Engineer: The target is small ribosomal subunit protein uS11m.

Target sequence: MRWDGKVYEEVPIAHIKATYNNTHIQVVSFDNQPFSRTSCGTEGFQNAKKGTAIAAQTAAMAAAVKARMKGVLHVRVMVKGLGPGRKAAIKGLTMGGLEVISITDNTPVPHNGCRPRKARRLTSPKKIGQQQ

Starting nanobody, numbered sequentially: QVQLQESGGGLVQPGGSLRLSCAASGFTLSRAFLYWVRQAPEKGLEWVSVILPDGGITYYADSVKGRFTVSRDNAKNTLYLQMNSLKPEDAAQYYCAKFGDLDSDDSRFVRGQGTQVTVSS

Folding the sequences together gives this model.
């Protein structure tokens, strides 16, 4: 399956880092060239969970709109961190006009070695070629 | 200097309507992410609606969807919130807020002093 003529591995990536105090969003190409970057802190919110959701949603919407201005339409999402803004950030990307085609949790796994989580795909990959 | 000033609050009966206004200065309204947020006693700040830059796509919290309408007039540099079918749970201090724009990477919360909405029978 192709998105804008690109195979899955060439679709741009939206990185979400959800800390307790900030949500950071960066949209990059598959080879790490940046399209957009935003962040928004939770200072000034009396309810930290609700304030984090507003901040994460806003940061993600801004990153998405800016990426759209550079021609990005589809993204793979890679989320890291245990902060409360994870879900809101993913929703914010969609609200800003990006189509999320997969979501991968890349939070580090302690003490059992490095085994990244398998990506959960929102659409099927169209092509699996055998390579020697 | 970003400045936001809300007006139009007041006392209404359940089922009534109000229109809030937010006069903005110091930034380009059409390039900003603009929220209405509210704070009731004993509660934290709650988002109500957002209007996105340029095209003006709008979103609403589930608790107000279908009853509230956000809009902006870029020529008057003013954001509006039309509130219909008001319920007692809508009573709160309402703030307009800027949470970023297309021109910077770092979004900061800036809000006005708010306007009080009271709903009582």
């Amino acid at each position: 399956m192709r998105w804008d003529g690109k195979v899955y591995e060439e679709v741009p990536i939206a990185h979400i880092k959800a800390t307790y105090n900030n949500t950071h969003i960066q949209v990059v190409s598959f080879d790490n060239q940046p399209f957009s970057r935003t962040s928004c802190g939770t200072e000034g919110f009396q309810n930290a969970k609700k304030g984090t959701a507003i901040a994460a949603q806003t940061a993600a919407m801004a990153a998405a709109v800016k990426a759209r201005m550079k021609g990005v339409l589809h993204v793979r999402v890679m989320v890291k961190g245990l902060g409360p803004g994870r879900k809101a950030a993913i929703k914010g990307l969609t609200m800003g006009g990006l189509e999320v085609i997969s979501i991968t949790d890349n939070t580090p796994v302690p003490h059992n070695g490095c085994r990244p989580r398998k990506a959960r795909r929102l659409t099927s990959p169209k092509k699996i070629g055998q390579q020697q | 200097q970003v400045q936001l000033q809300e007006s139009g609050g007041g006392l209404v009966q359940p089922g009534g309507s109000l229109r809030l206004s937010c006069a903005a200065s110091g930034f380009t309204l059409s390039r900003a992410f603009l929220y209405w947020v509210r704070q009731a006693p004993e509660k934290g700040l709650e988002w109500v609606s957002v209007i996105l830059p340029d095209g003006g796509i709008t979103y609403y919290a589930d608790s107000v969807k279908g009853r509230f309408t956000v809009s902006r007039d870029n020529a008057k540099n003013t954001l509006y919130l039309q509130m219909n079918s008001l319920k007692p749970e809508d009573a709160a201090q309402y703030y307009c807020a800027k949470f970023g724009d297309l021109d910077s990477d770092d979004s900061r919360f800036v809000r006005g002093q708010g306007t009080q909405v009271t709903v009582s029978s």

Analyst: Every structure and outcome here is a computer prediction, with nothing measured in a lab.

Engineer: What does L29V+F99L+D105P do to the nanobody?

Analyst: It is expected to reduce affinity sharply, so the starting design remains the baseline. In CDR3, Phe99 rests against target Phe45, Ile54 and Thr58, while Asp105 pairs backbones with target Ser39 and forms a salt bridge with target Lys66. Leu29 in CDR1 has no stable contact. No reliable pose emerges, but losing the ring at 99, or the charge and backbone NH at 105, could be responsible.

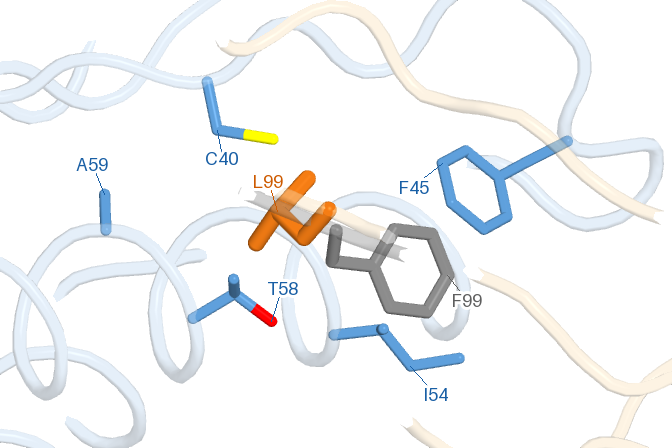
F99L on the earlier pose near target Phe45, Ile54 and Thr58, with the old side chain gray, the new one orange and target residues blue. In every panel, a dashed line is a polar contact in that particular model; only those that persist from model to model count as bonds in the text.

Engineer: How about F33L+V50M+S107G?

Analyst: Affinity is expected to fall. In CDR1, Phe33 covers target Met61, Ala62 and Val65, whereas the smaller leucine keeps only Ala62. Gly107 in CDR3 gives up serine's backbone hydrogen bond to target Ser39 and its contact with Cys40. Either loss may matter, while CDR2 position 50 still meets target Met61.

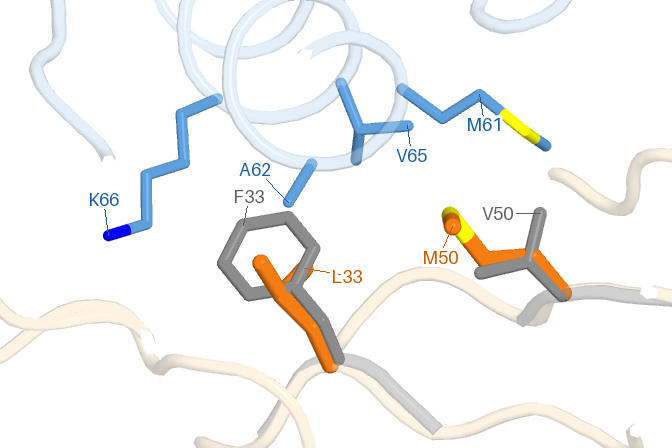
F33L and V50M on the new pose, near target Met61, Ala62 and Val65.

Engineer: And L102Q+S107L+F109I, all in CDR3?

Analyst: A large reduction in affinity is predicted. In the baseline, Leu102 lies against target Val65 and Met69, Ser107 against target Cys40, and Phe109 against target Phe45. Added polarity, extra bulk and a lost ring could respectively disturb these contacts, though the variant's placement is uncertain.

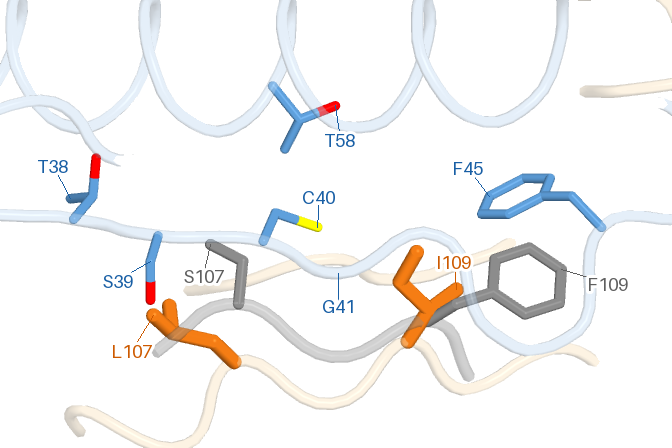
S107L and F109I on the earlier pose, near target Ser39, Cys40 and Phe45.

Engineer: What comes of D54G+R108E?

Analyst: Predicted affinity is essentially unchanged, and the baseline stays. Neither CDR2 position 54 nor CDR3 position 108 consistently touches the target before or after, which may explain the tolerance for changed charge.

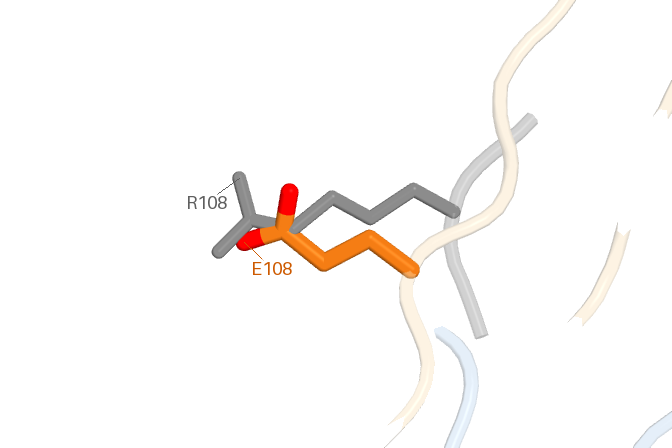
R108E, with no target residue close enough to be drawn.

Engineer: What about I57R+F99Y?

Analyst: This pair is expected to reduce affinity. The binder shifts: Tyr99 leaves phenylalanine's patch, hydrogen-bonds to target Glu43 and lies against target Ala62, Val65 and Lys66. Arg57 in CDR2 only grazes target Glu99. New contacts, including a salt bridge from binder Asp54 to target Arg68, apparently fail to offset losses such as binder Tyr35's packing against target Thr58.

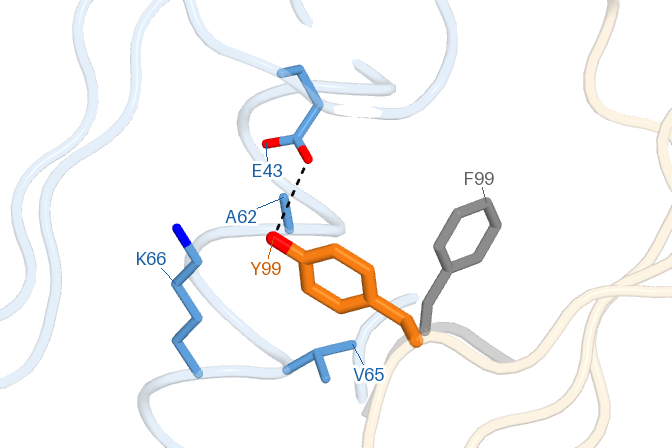
F99Y on the new pose, near target Glu43, Ala62, Val65 and Lys66.

Engineer: And Y35N+F99Y?

Analyst: This pair is expected to enhance affinity and becomes the baseline. In CDR1, Asn35 only brushes target Thr58 and Met61, surrendering tyrosine's packing and hydrogen bonds. Tyr99, however, hydrogen-bonds to the target's Ser39 backbone and nestles against its Cys40, Thr58, Ala59 and Ala62. Framework Val37 gains contact with target Phe45 and Ile54, and the binder's Lys43 backbone bonds to target Lys50. A smaller residue at 35 may let Tyr99 settle here, though neither mutation is isolated.

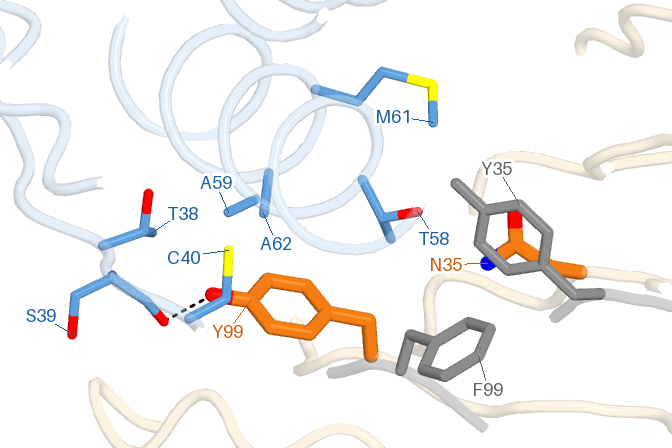
F99Y and Y35N near target Ser39, Cys40, Thr58 and Met61.

Engineer: From there, what does Y99R+D105G+F109W do?

Analyst: It is expected to reduce affinity greatly. With no dependable pose, the reasons are inferred: Arg99 puts a charge where a ring fits, Trp109 may crowd target Phe45, and Gly105 may loosen the loop, although Asp105 now only skims target Lys66.

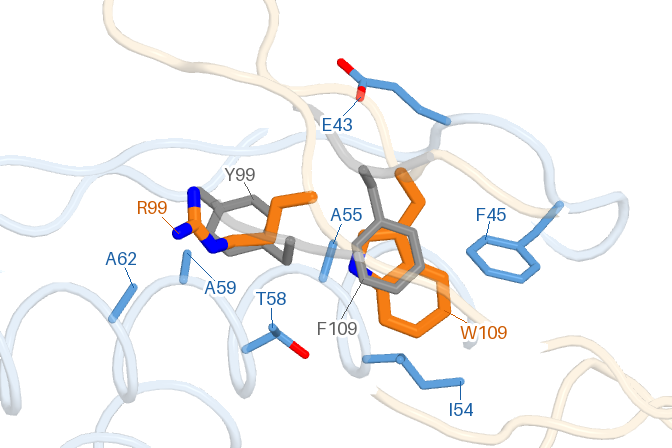
Y99R and F109W on the earlier pose, near target Phe45, Thr58 and Ala62.

Engineer: How does F33L+L52A+Y99L+F109Y fare?

Analyst: Predicted affinity drops steeply. The binder loses two rings that meet target Ala62, trims CDR2's Leu52 near target Met61, and adds a hydroxyl beside target Phe45. Poorer hydrophobic packing is plausible, but the variant cannot be placed reliably.

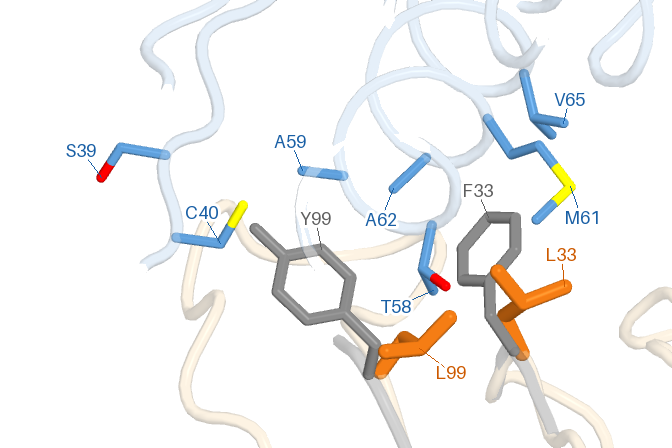
Y99L and F33L on the earlier pose, near target Cys40, Ala62 and Val65.

Engineer: And F33Y+D54K+Y99L?

Analyst: This too is expected to reduce affinity severely, leaving no trustworthy pose. Leu99 lacks the ring and hydroxyl that suit the site beside target Ser39. It is a recurring suspect, though the binder's new hydroxyl at 33 or reversed charge at 54 could contribute.

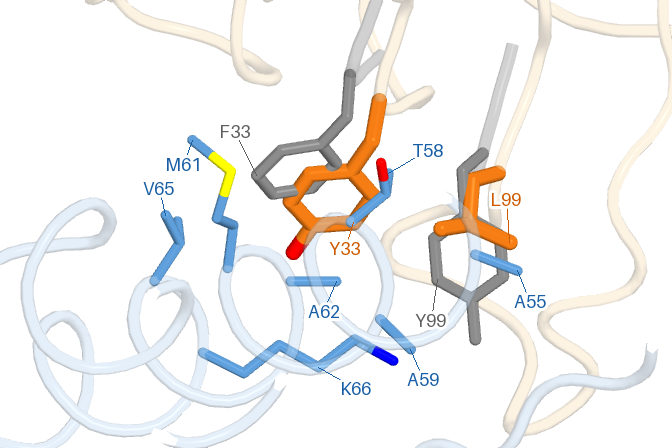
Y99L and F33Y near target Thr58, Ala62 and Val65.

Engineer: What happens with V50Y+Y99F?

Analyst: Reduced affinity is expected. Tyr50 extends valine's contact with target Met61 to Thr58, and Phe99 keeps the ring's site but loses the hydrogen bond to target Ser39. That loss or the bulk at 50 might be responsible; the contacts do not settle it.

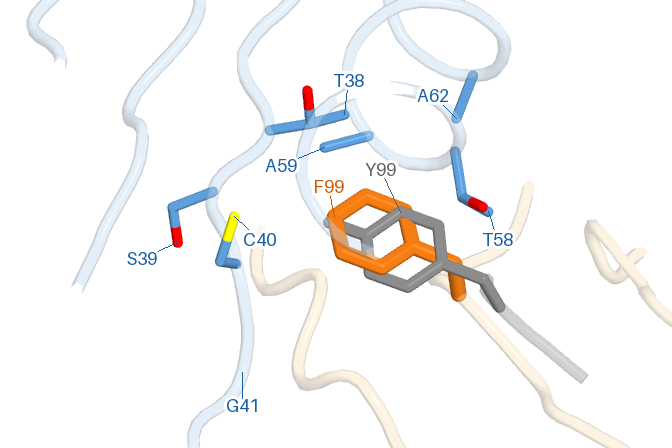
Y99F near target Ser39, Cys40, Thr58 and Ala62.

Engineer: What about L52W+S107A+F109L?

Analyst: The prediction is a large loss of affinity, without a clear pose. Binder Leu52 and Ser107 touch the target only lightly beforehand. Tryptophan may be too large beside target Met61 and Met95, or Leu109 may replace the ring against target Phe45 poorly.

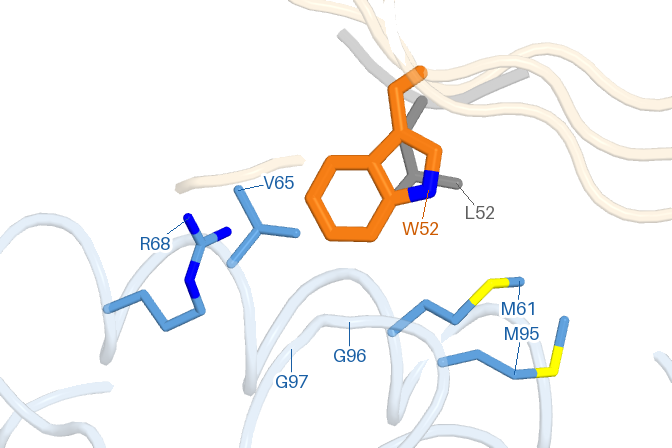
L52W on the earlier pose, near target Met61, Val65 and Met95.

Engineer: And F33M+Y59R?

Analyst: Affinity is expected to stay about level, so neither is kept. Met33 offers a hydrophobic substitute, covering target Thr58, Met61 and Ala62 in place of Ala62 and Val65. In CDR2, Arg59 preserves tyrosine's packing against target Met95 and the hydrogen bond to its backbone. The binder's Asp101 backbone loses its bond to target Lys66.

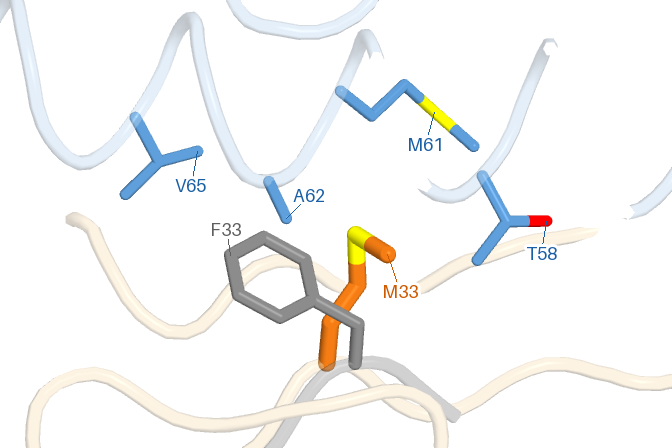
F33M near target Thr58, Met61, Ala62 and Val65.

Engineer: How does L52F+D54R+D101E turn out?

Analyst: It is expected to reduce affinity substantially, and its pose is unresolved. The old contacts explain little: Leu52 touches lightly, Asp54 has no regular partner, and CDR3's Asp101 bonds to target Lys66 through backbone atoms that glutamate also has.

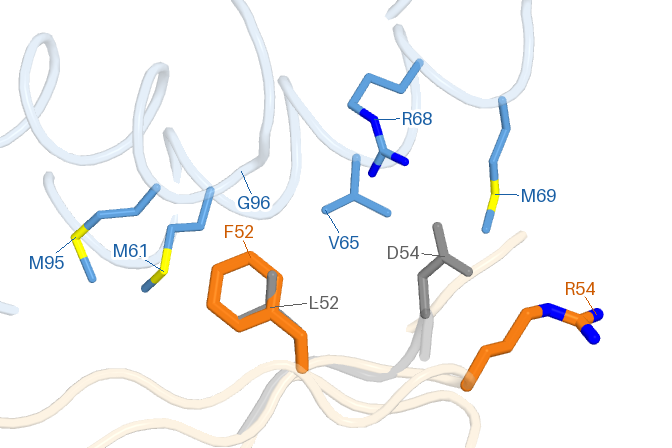
L52F and D54R on the earlier pose, near target Val65, Arg68 and Met95.

Engineer: What about Y99F+S104Y+D106N?

Analyst: Enhanced affinity is expected, and all three enter the baseline. Phe99 gives up the bond to target Ser39 and sits against target Cys40, Ile54, Ala55 and Thr58. Asn106 now hydrogen-bonds to that serine, perhaps compensating, while Tyr104 retains the backbone bond to target Lys66. Beyond these CDR3 mutations, binder Asn35 gains a hydrogen bond to target Thr58, and binder Phe33 reaches target Met61. No single mutation can take the credit.

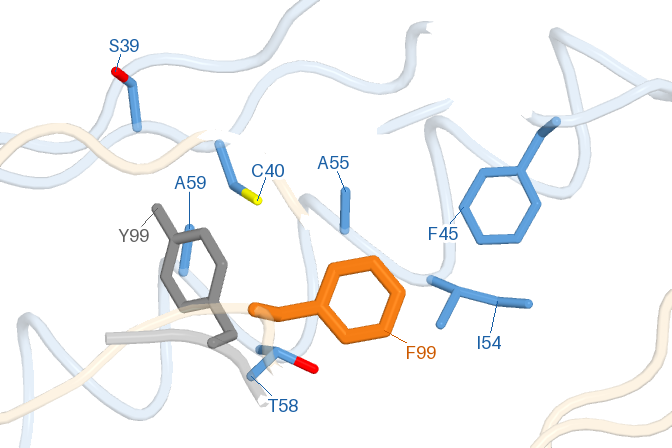
Y99F near target Cys40, Ile54, Ala55 and Thr58.

Engineer: And D54G+Y59F+F99Y+F109M?

Analyst: Together they are expected to enhance affinity, making this the baseline. Tyr99 recovers its bond to the target's Ser39 backbone. Met109 trades target Gly44 and Phe45 for Ile54, Ala55 and Thr58, so its flexible chain may fill space that Phe99 vacates. Phe59 stays against target Met95 without the hydrogen bond, and Gly54 loses only a glancing contact with target Val65.

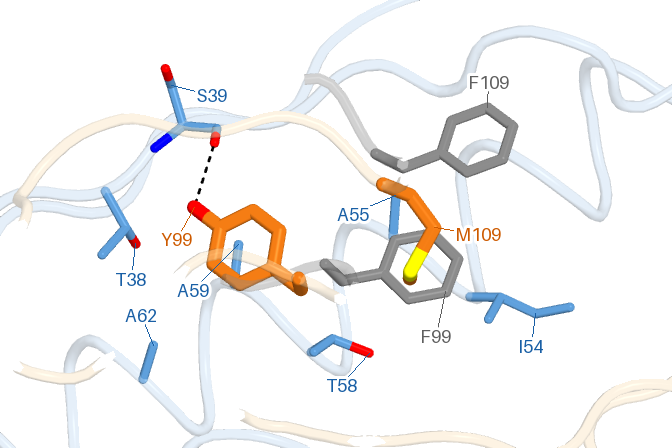
F99Y and F109M near target Ser39, Ile54, Ala55 and Thr58.

Engineer: What does N35Y+L52F+N106D do?

Analyst: Affinity is predicted to fall sharply, with no reliable pose. Asn35 hydrogen-bonds to target Thr58, and restoring tyrosine there may crowd binder Tyr99, consistent with the shifted pose in I57R+F99Y. Binder Leu52 and Asn106 have little or no contact to lose, though their mutations could still matter.

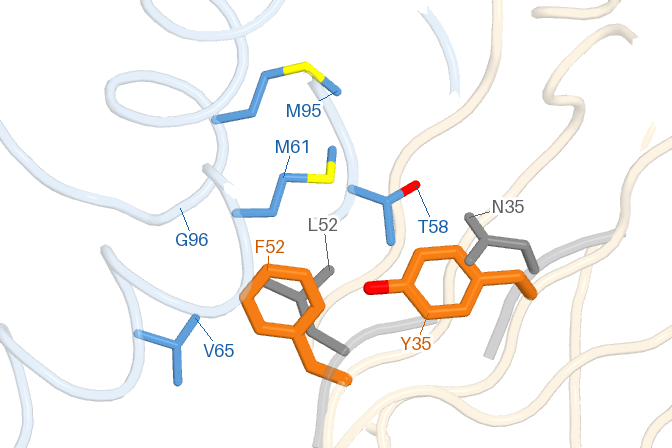
L52F and N35Y near target Thr58, Met61 and Met95.

Engineer: How about L52F+F59V?

Analyst: Little change in affinity is expected, and the baseline holds. Phe52 makes fuller contact than leucine, covering target Met61, Val65, Met95 and Gly96. Val59 still meets target Met95, while binder Met109 loses target Thr58. Phe52 can evidently be accommodated, so it is unlikely to explain the earlier losses alone.

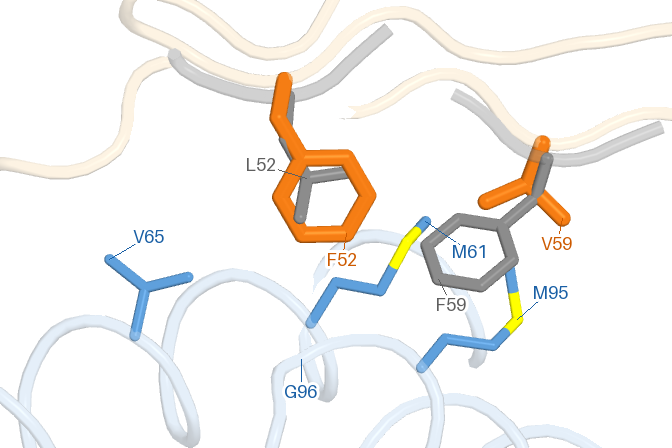
L52F and F59V near target Met61, Val65, Met95 and Gly96.

Engineer: Which design is best overall?

Analyst: The one carrying Y35N+D54G+Y59F+F99Y+S104Y+D106N+F109M. These mutations are expected to enhance affinity greatly over the start, with moderate confidence in the modelled interface.

Final sequence: QVQLQESGGGLVQPGGSLRLSCAASGFTLSRAFLNWVRQAPEKGLEWVSVILPGGGITFYADSVKGRFTVSRDNAKNTLYLQMNSLKPEDAAQYYCAKYGDLDYDNSRMVRGQGTQVTVSS

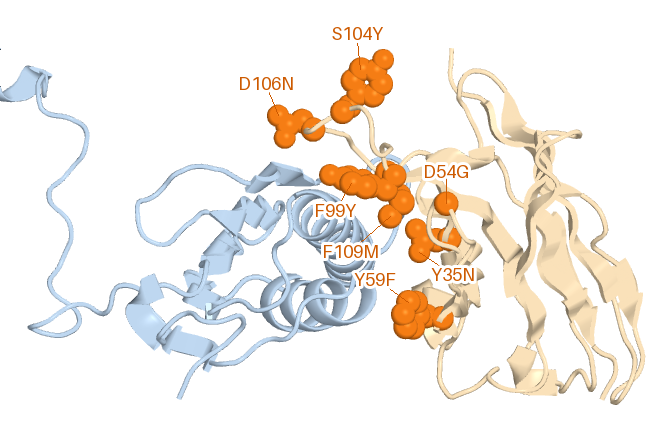
The whole final complex, with the target pale blue, the binder pale orange and side chains that differ from the start as orange spheres.

Engineer: What does this target want from a binder?

Analyst: The predictions favor hydrophobic cover along the target's helical face from Ile54 to Met69 and over its Phe45 and Met95, with hydrogen bonds to its Ser39, Thr58 and Lys66.

On the binder, they favor tyrosine or phenylalanine at 99, paired with a small, polar asparagine at 35. Position 33 suits phenylalanine or methionine, as does 109, where methionine accompanies Tyr99. Val50, Leu102 and framework Val37, Leu45 and Trp47 extend the nonpolar surface. In the final design, binder Asp105 and Arg108 add salt bridges to target Lys66 and Glu43. Binder position 59 accepts varied side chains that keep touching target Met95.

The predictions disfavor variants with leucine or arginine at 99, tyrosine at both 35 and 99, leucine at 33, larger residues at 50, or isoleucine, leucine, tyrosine or tryptophan at 109. Each appears alongside other mutations, so these cautions are inferred from combinations.